# Nanobody substitutions against regulator of ribonuclease activity B

The target is regulator of ribonuclease activity B from Pseudomonas, or possibly one domain of it. Its site combines a helical face, neighbouring strands that carry several acidic side chains, and a loop.

Target sequence: MAILEDLMNQVPTDIDVLISLDAQGDNFNTQRDVDFVFYAKALHQGEAAVGFINDFRFGTAKLETVSEEQHRILVTIHSQITQEVILCLSGYMACLARLFDLDYDGWGCIAQRPT

Starting nanobody (VHH): QWQLVESGGGLVQAGGSLRLSCTASGFTFDINLMGWYRQTAGNEREWVAWIYIGGTTKYADSVKGRFTISRDNAKNTVYLQMNSLKPEDTAVYYCAASEYAYSGRNPLAYWGQGTPVTVSS

Structure prediction before any mutation:
Amino acid sequence: MAILEDLMNQVPTDIDVLISLDAQGDNFNTQRDVDFVFYAKALHQGEAAVGFINDFRFGTAKLETVSEEQHRILVTIHSQITQEVILCLSGYMACLARLFDLDYDGWGCIAQRPT
Amino acid sequence: QWQLVESGGGLVQAGGSLRLSCTASGFTFDINLMGWYRQTAGNEREWVAWIYIGGTTKYADSVKGRFTISRDNAKNTVYLQMNSLKPEDTAVYYCAASEYAYSGRNPLAYWGQGTPVTVSS
């Protein structure tokens, strides 16, 4: 039940970012680095998540300790940002957060305009 | 060299209004998100509001309906109109800017020096 709520709540937030990028003329089919951000309270939780993600090789995970009880995990995937792709990736990240007991903060990227 | 310069803070009585401004200069990229955080002594910075370059706004629940964020892209300036101020709004308000379009509360951001706001009862 709780994971279903997490997934449902994430969709409007993901779409708000896409609306903003579309308003700037972003070409969603252009590959770019897409960053997904998590926080862990314990270092070992962050290390486990980073190890899993990097072993799977679908993206690159990095860990940064912000304070003794806050560790930021940055997962970068080089991807297009069409709505279906983003909803699937962001949904997967919400599920990973549950599996590793992390706080999934959200995703972002830099707008890509045609040159 | 990049700068974020806040202004408009000060002392105001409860129920009053203040308008904060923050001007960005010296950045080598288009600033997608501009916004405000606030911090009281001994506490973590609290997100207040974001505005995307395209005009979409987001607010923390604690300020929704009382605060309005806006931006002037030609001036690289973000504003926070704070109405119906409460003593609980007393904090140092920090301007933040990010190259990222971001869905969460804690993007990778550049920070201003802060402008203090005191709301007396």

The nanobody's CDR1 and CDR2 loops meet the helix at target Ser20 and Gln24, while CDR3 pairs its backbone with target Trp107 and Cys109. All structures here are predicted, and every outcome is computed from them rather than measured. Each mutant is built on and compared with the template, the best design so far.

## N106Q

N106Q leaves predicted affinity about unchanged. Glutamine keeps the packing against target Tyr39 and the backbone hydrogen bond to target Asp105. It drops the side-chain bond to that aspartate, which therefore seems dispensable. The starting design remains the template.

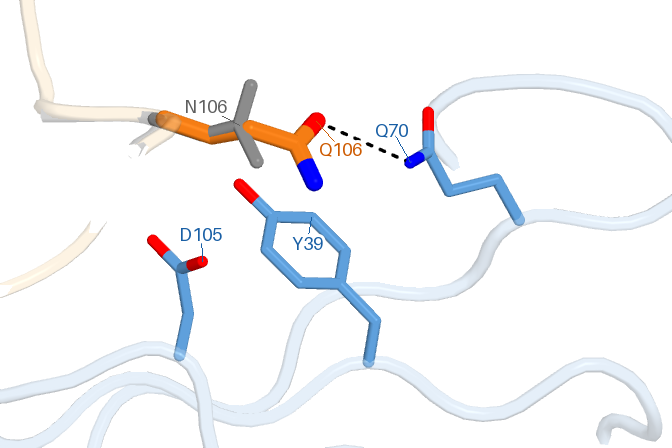
N106Q, with the old side chain gray, the new one orange, and target Tyr39, Gln70 and Asp105 blue. Each close-up shows one of several predicted models, with close polar atoms joined by dashes; only those that persist from model to model count as bonds in the text.

## N32L, A101L and G104Q

Together, N32L, A101L and G104Q give a large predicted loss. Leucine cannot reproduce the hydrogen bond from binder Asn32 to target Gln24, and the larger CDR3 residues may crowd the backbone pairing. The mutant cannot be placed reliably on the target, so both explanations are conjecture.

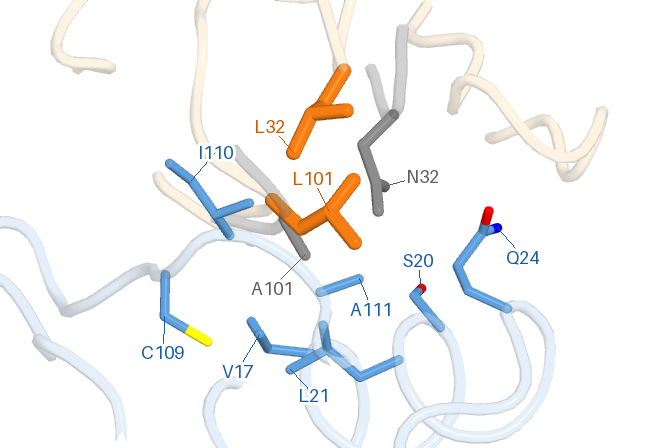
A101L and N32L near target Leu21, Gln24 and Cys109.

## Y102F

Y102F comes out level in the prediction and is not kept. Removing the hydroxyl costs a hydrogen bond to target Asp105, but the ring still lies against target Val37, Gly106 and Trp107. The ring may be what matters, or new salt bridges from binder Arg105 to target Asp103 and Asp105 may compensate.

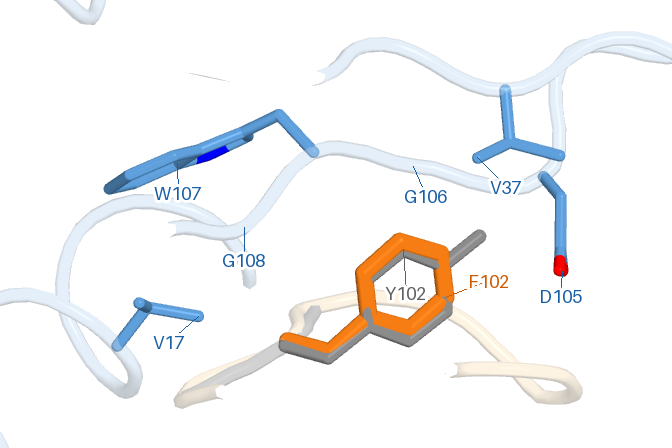
Y102F among target Val37, Asp105 and Trp107.

## A101Y and Y102W

Pairing A101Y with Y102W makes no appreciable predicted difference, so the template stands. Binder Tyr101 reaches beyond target Leu21 to Ser20, Gln24 and Ala111, and tryptophan preserves the hydrogen bond to target Asp105. Binder Asn32 loses its bond to target Gln24, perhaps offsetting the extra packing.

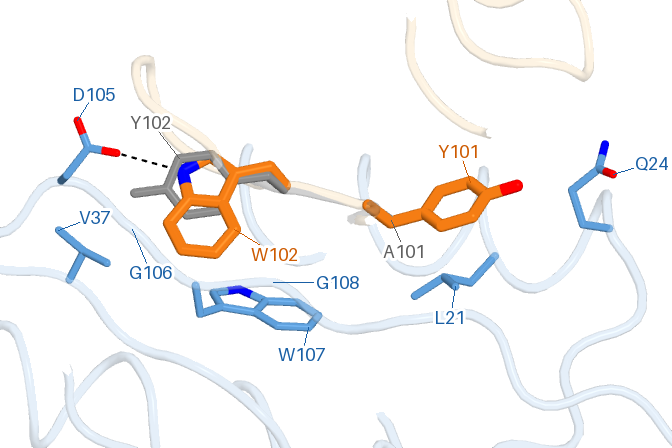
A101Y and Y102W with target Leu21, Gln24, Val37 and Asp105.

## K58R and L108P

K58R with L108P yields a predicted gain, and this mutant becomes the template. Binder residue 58 only grazes target Thr13 in either form, while proline gives up a marginal contact with target Arg72. Elsewhere, binder Tyr52 gains packing against target Val17, but the contacts offer no clear explanation.

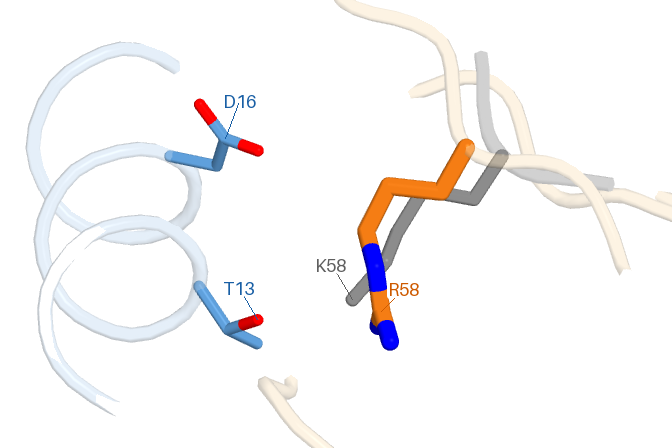
K58R beside target Thr13 and Asp16.

## I53Y

I53Y is expected to enhance affinity and is carried forward. Isoleucine rests against target Gln24, whereas tyrosine also covers target Ala23. A broad ring probably buries more of this helical surface than a short, branched side chain can.

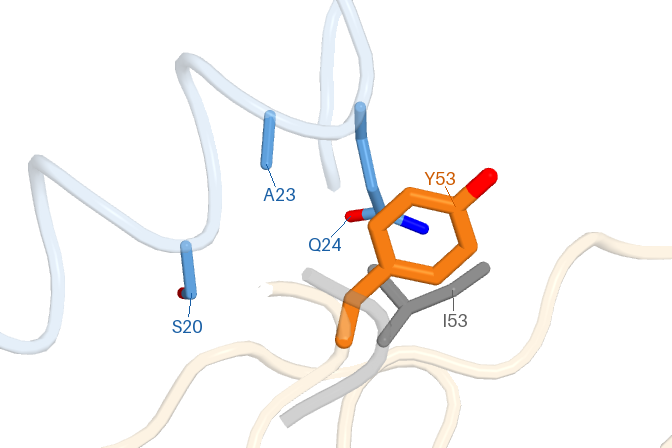
I53Y beside target Ser20, Ala23 and Gln24.

## Y53G and R105V

The mutant with Y53G and R105V comes out behind in the prediction. Glycine removes the ring covering target Ala23 and Gln24, and binder Asp30 loses its salt bridge to target Arg113. A backbone hydrogen bond from binder Val105 to target Asp105 apparently does not make up the difference.

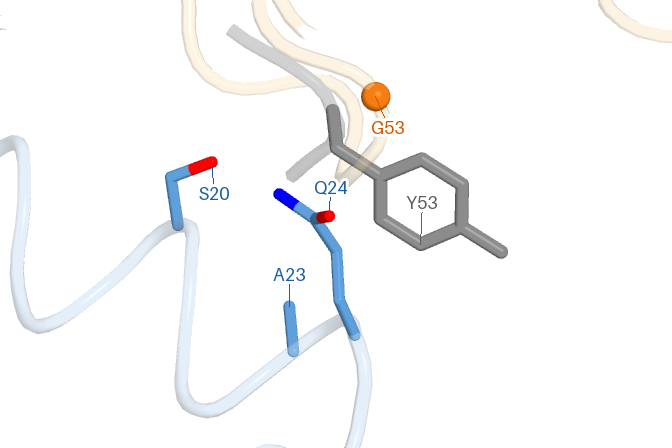
Y53G with target Ser20, Ala23 and Gln24.

## N32Q and Y53Q

N32Q plus Y53Q is expected to reduce affinity. Binder Asn32 hydrogen-bonds to target Ser20 and Gln24, but the longer glutamine keeps only the latter bond. Binder residue 53 also loses contact with target Ala23. Either substitution could loosen the fit against the helix.

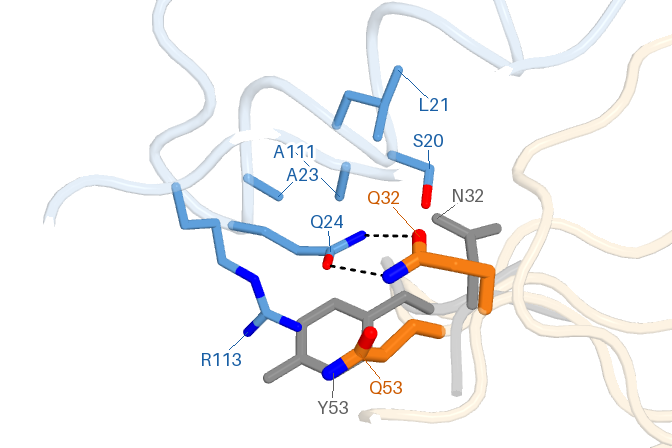
N32Q and Y53Q near target Ser20, Ala23 and Gln24.

## Y102M, G104H and N106Y

A predicted loss follows from Y102M, G104H and N106Y. Methionine hardly engages the target, and binder His104 takes over the patch around target Val37 and Trp107, apparently a poor substitute for the original ring. Binder residue 106 trades its backbone bond to target Asp105 for packing against target Arg72.

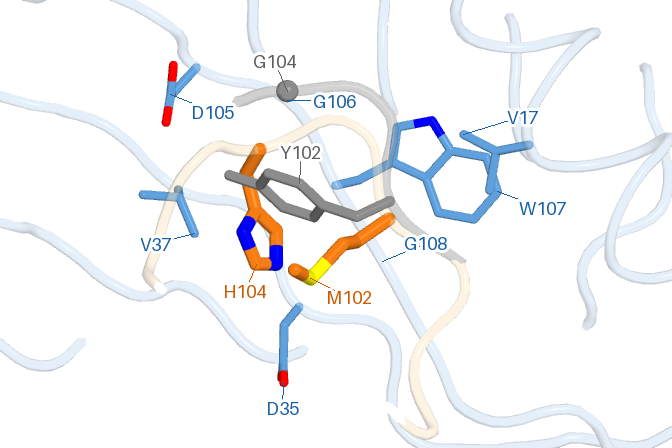
Y102M and G104H among target Val37, Asp105 and Trp107.

## E99L, Y100R and Y102F

With E99L, Y100R and Y102F, the design falls far behind in the prediction. Binder residue 99 still touches target Ile110. Binder Arg100 forms a salt bridge with target Asp35 but loses the tyrosine's packing against target Gly108 and Ile110. Since Y102F alone is neutral on an earlier template, the other substitutions are the likelier causes.

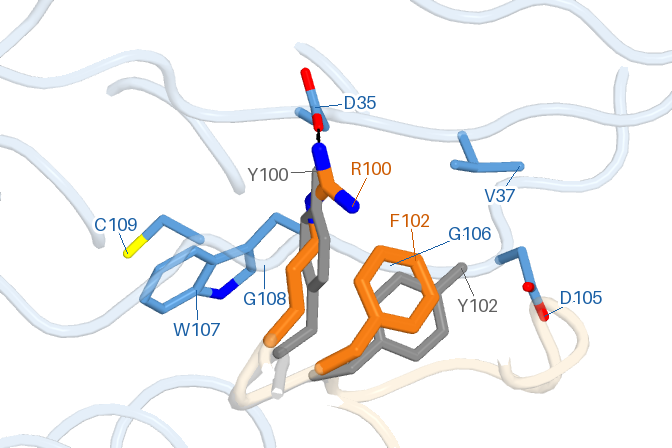
Y100R and Y102F with target Asp35, Val37 and Cys109.

## S98T

S98T brings a predicted loss. Neither serine nor threonine makes lasting contact with the target, so the contacts do not explain it. The added methyl group might disturb the shape of CDR3.

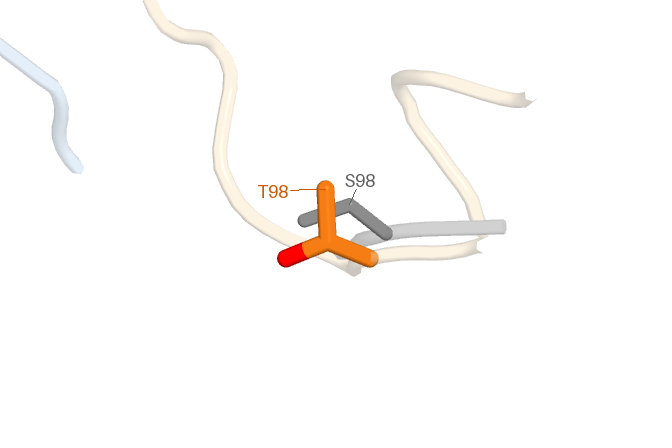
S98T, with no target residue near enough to draw.

## Y52L, T56R and Y102W

Combining Y52L, T56R and Y102W puts the mutant ahead in the prediction, making it the template. Leucine retains the packing against target Val17 and Ser20, and arginine adds a salt bridge to target Asp16, which threonine only touches. Tryptophan spreads onto target Asp35 and Gly108 while still hydrogen-bonding to target Asp105.

Elsewhere, binder Trp50 meets target Thr13, and binder Arg105 pairs with target Asp103. Better charge matching and broader packing may both contribute.

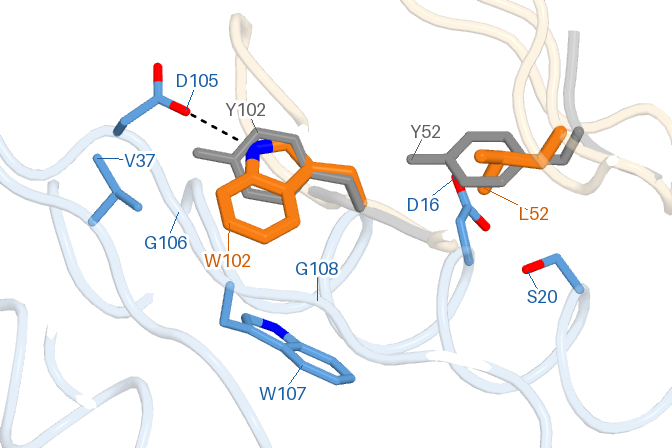
Y52L and Y102W with target Asp16, Ser20, Val37 and Trp107.

## L52V, Y53L and Y100D

L52V, Y53L and Y100D are expected to reduce affinity sharply. No dependable model of the complex emerges, so the new contacts are unknown. Plausibly, the smaller CDR2 side chains cover less helix, and binder Asp100 repels target Asp35, the tyrosine's hydrogen-bond partner.

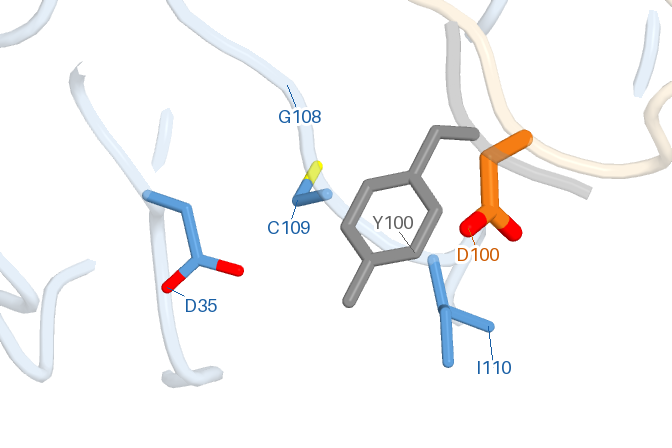
Y100D near target Asp35, Cys109 and Ile110.

## L52Y

The reversion L52Y produces a predicted loss. Both side chains lie against target Val17 and Ser20, but with tyrosine, binder Trp50 loses target Thr13 and binder Asn106 shifts a hydrogen bond from target Tyr39 to Asp105. Leucine may fit its neighbours better, and probably contributes to the earlier gain.

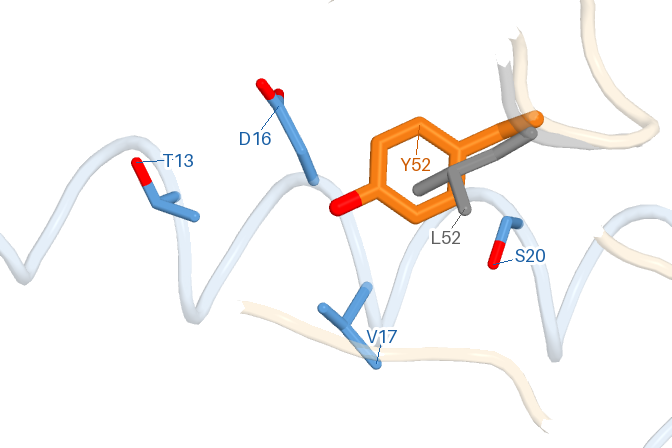
L52Y beside target Thr13, Val17 and Ser20.

## D30Y, R58Y and G104H

The prediction places D30Y, R58Y and G104H far behind the template. Binder Tyr30 replaces a salt bridge to target Arg113 with a hydrogen bond and packing, while binder Tyr58 finds no stable partner. Histidine again occupies the patch at target Val37, and binder Trp102 loses that contact and its bond to target Asp105, suggesting that the rings compete.

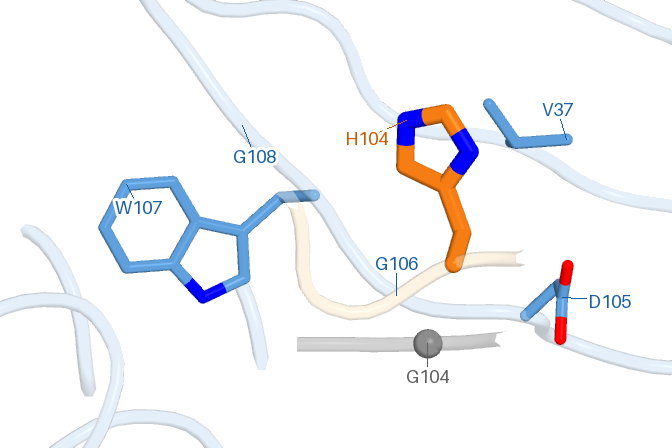
G104H among target Val37, Asp105 and Trp107.

## N32S, Y100L and S103Y

A large predicted loss accompanies N32S, Y100L and S103Y. Binder Ser32 no longer bonds to target Ser20, and binder Leu100 loses target Asp35 and Ile110. Binder residue 103 gives up its hydrogen bonds with the backbone of target Trp107 and leans on the helix instead, which may weaken the strand pairing.

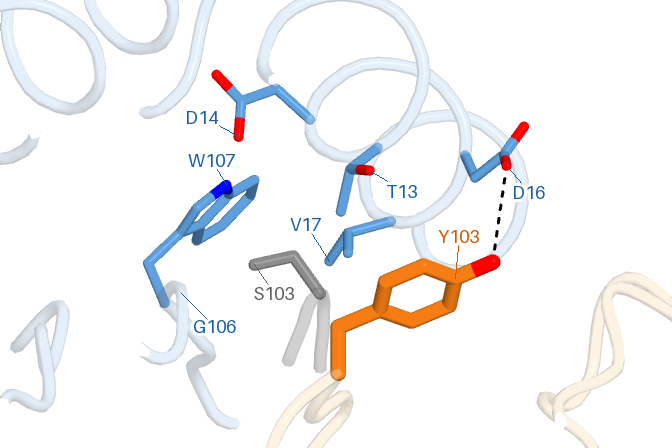
S103Y with target Thr13, Asp16, Val17 and Trp107.

## E99R and Y100N

E99R with Y100N is expected to reduce affinity greatly. Arginine keeps the contact with target Ile110, although it reverses the charge. Asparagine retains target Cys109 but loses target Asp35 and Ile110, probably because it lacks tyrosine's reach. Binder Trp102 also loses its hydrogen bond to target Asp105.

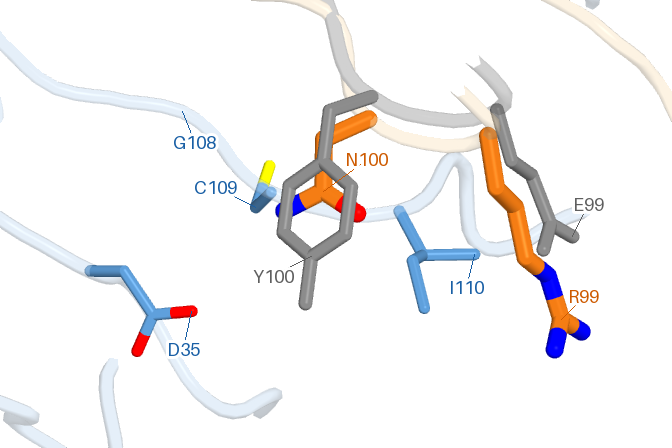
E99R and Y100N near target Asp35, Cys109 and Ile110.

## The final design

The best design is the mutant that introduces Y52L, T56R and Y102W on top of K58R, L108P and I53Y. It comes out far ahead of the starting nanobody in the prediction, with a confidently modelled interface.

Final sequence: QWQLVESGGGLVQAGGSLRLSCTASGFTFDINLMGWYRQTAGNEREWVAWILYGGRTRYADSVKGRFTISRDNAKNTVYLQMNSLKPEDTAVYYCAASEYAWSGRNPPAYWGQGTPVTVSS

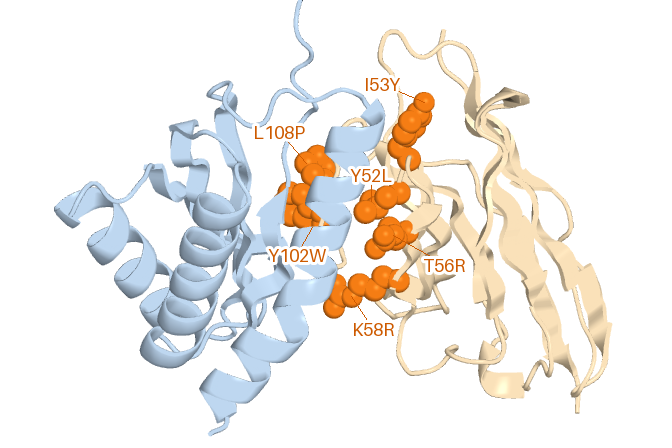
The final complex, with the target pale blue, the binder pale orange and side chains that differ from the start as orange spheres.

## What this target wants from a binder

Along the strands, the predictions favor a CDR3 whose Ala101 and Ser103 pair with the backbone of target Cys109 and Trp107. Binder position 102 suits an aromatic ring, with no isolated evidence that tryptophan is best. Binder Tyr100 combines packing with a hydrogen bond to target Asp35. Every mutant replacing it shows a large predicted loss, though none changes it alone.

On the helix, single substitutions favor leucine over tyrosine at binder position 52 and tyrosine over isoleucine at 53. Binder Asn32 supplies hydrogen bonds there. Around the site, the favored design matches charges, setting binder Asp30, Arg56 and Arg105 against target Arg113, Asp16 and the Asp103/Asp105 pair, respectively.

The predictions argue against threonine at binder position 98. On the weaker evidence of combined substitutions, they also discourage replacing binder Asn32 or Tyr100, removing the ring at 53 or 102, and adding bulk at binder Ser103 or Gly104.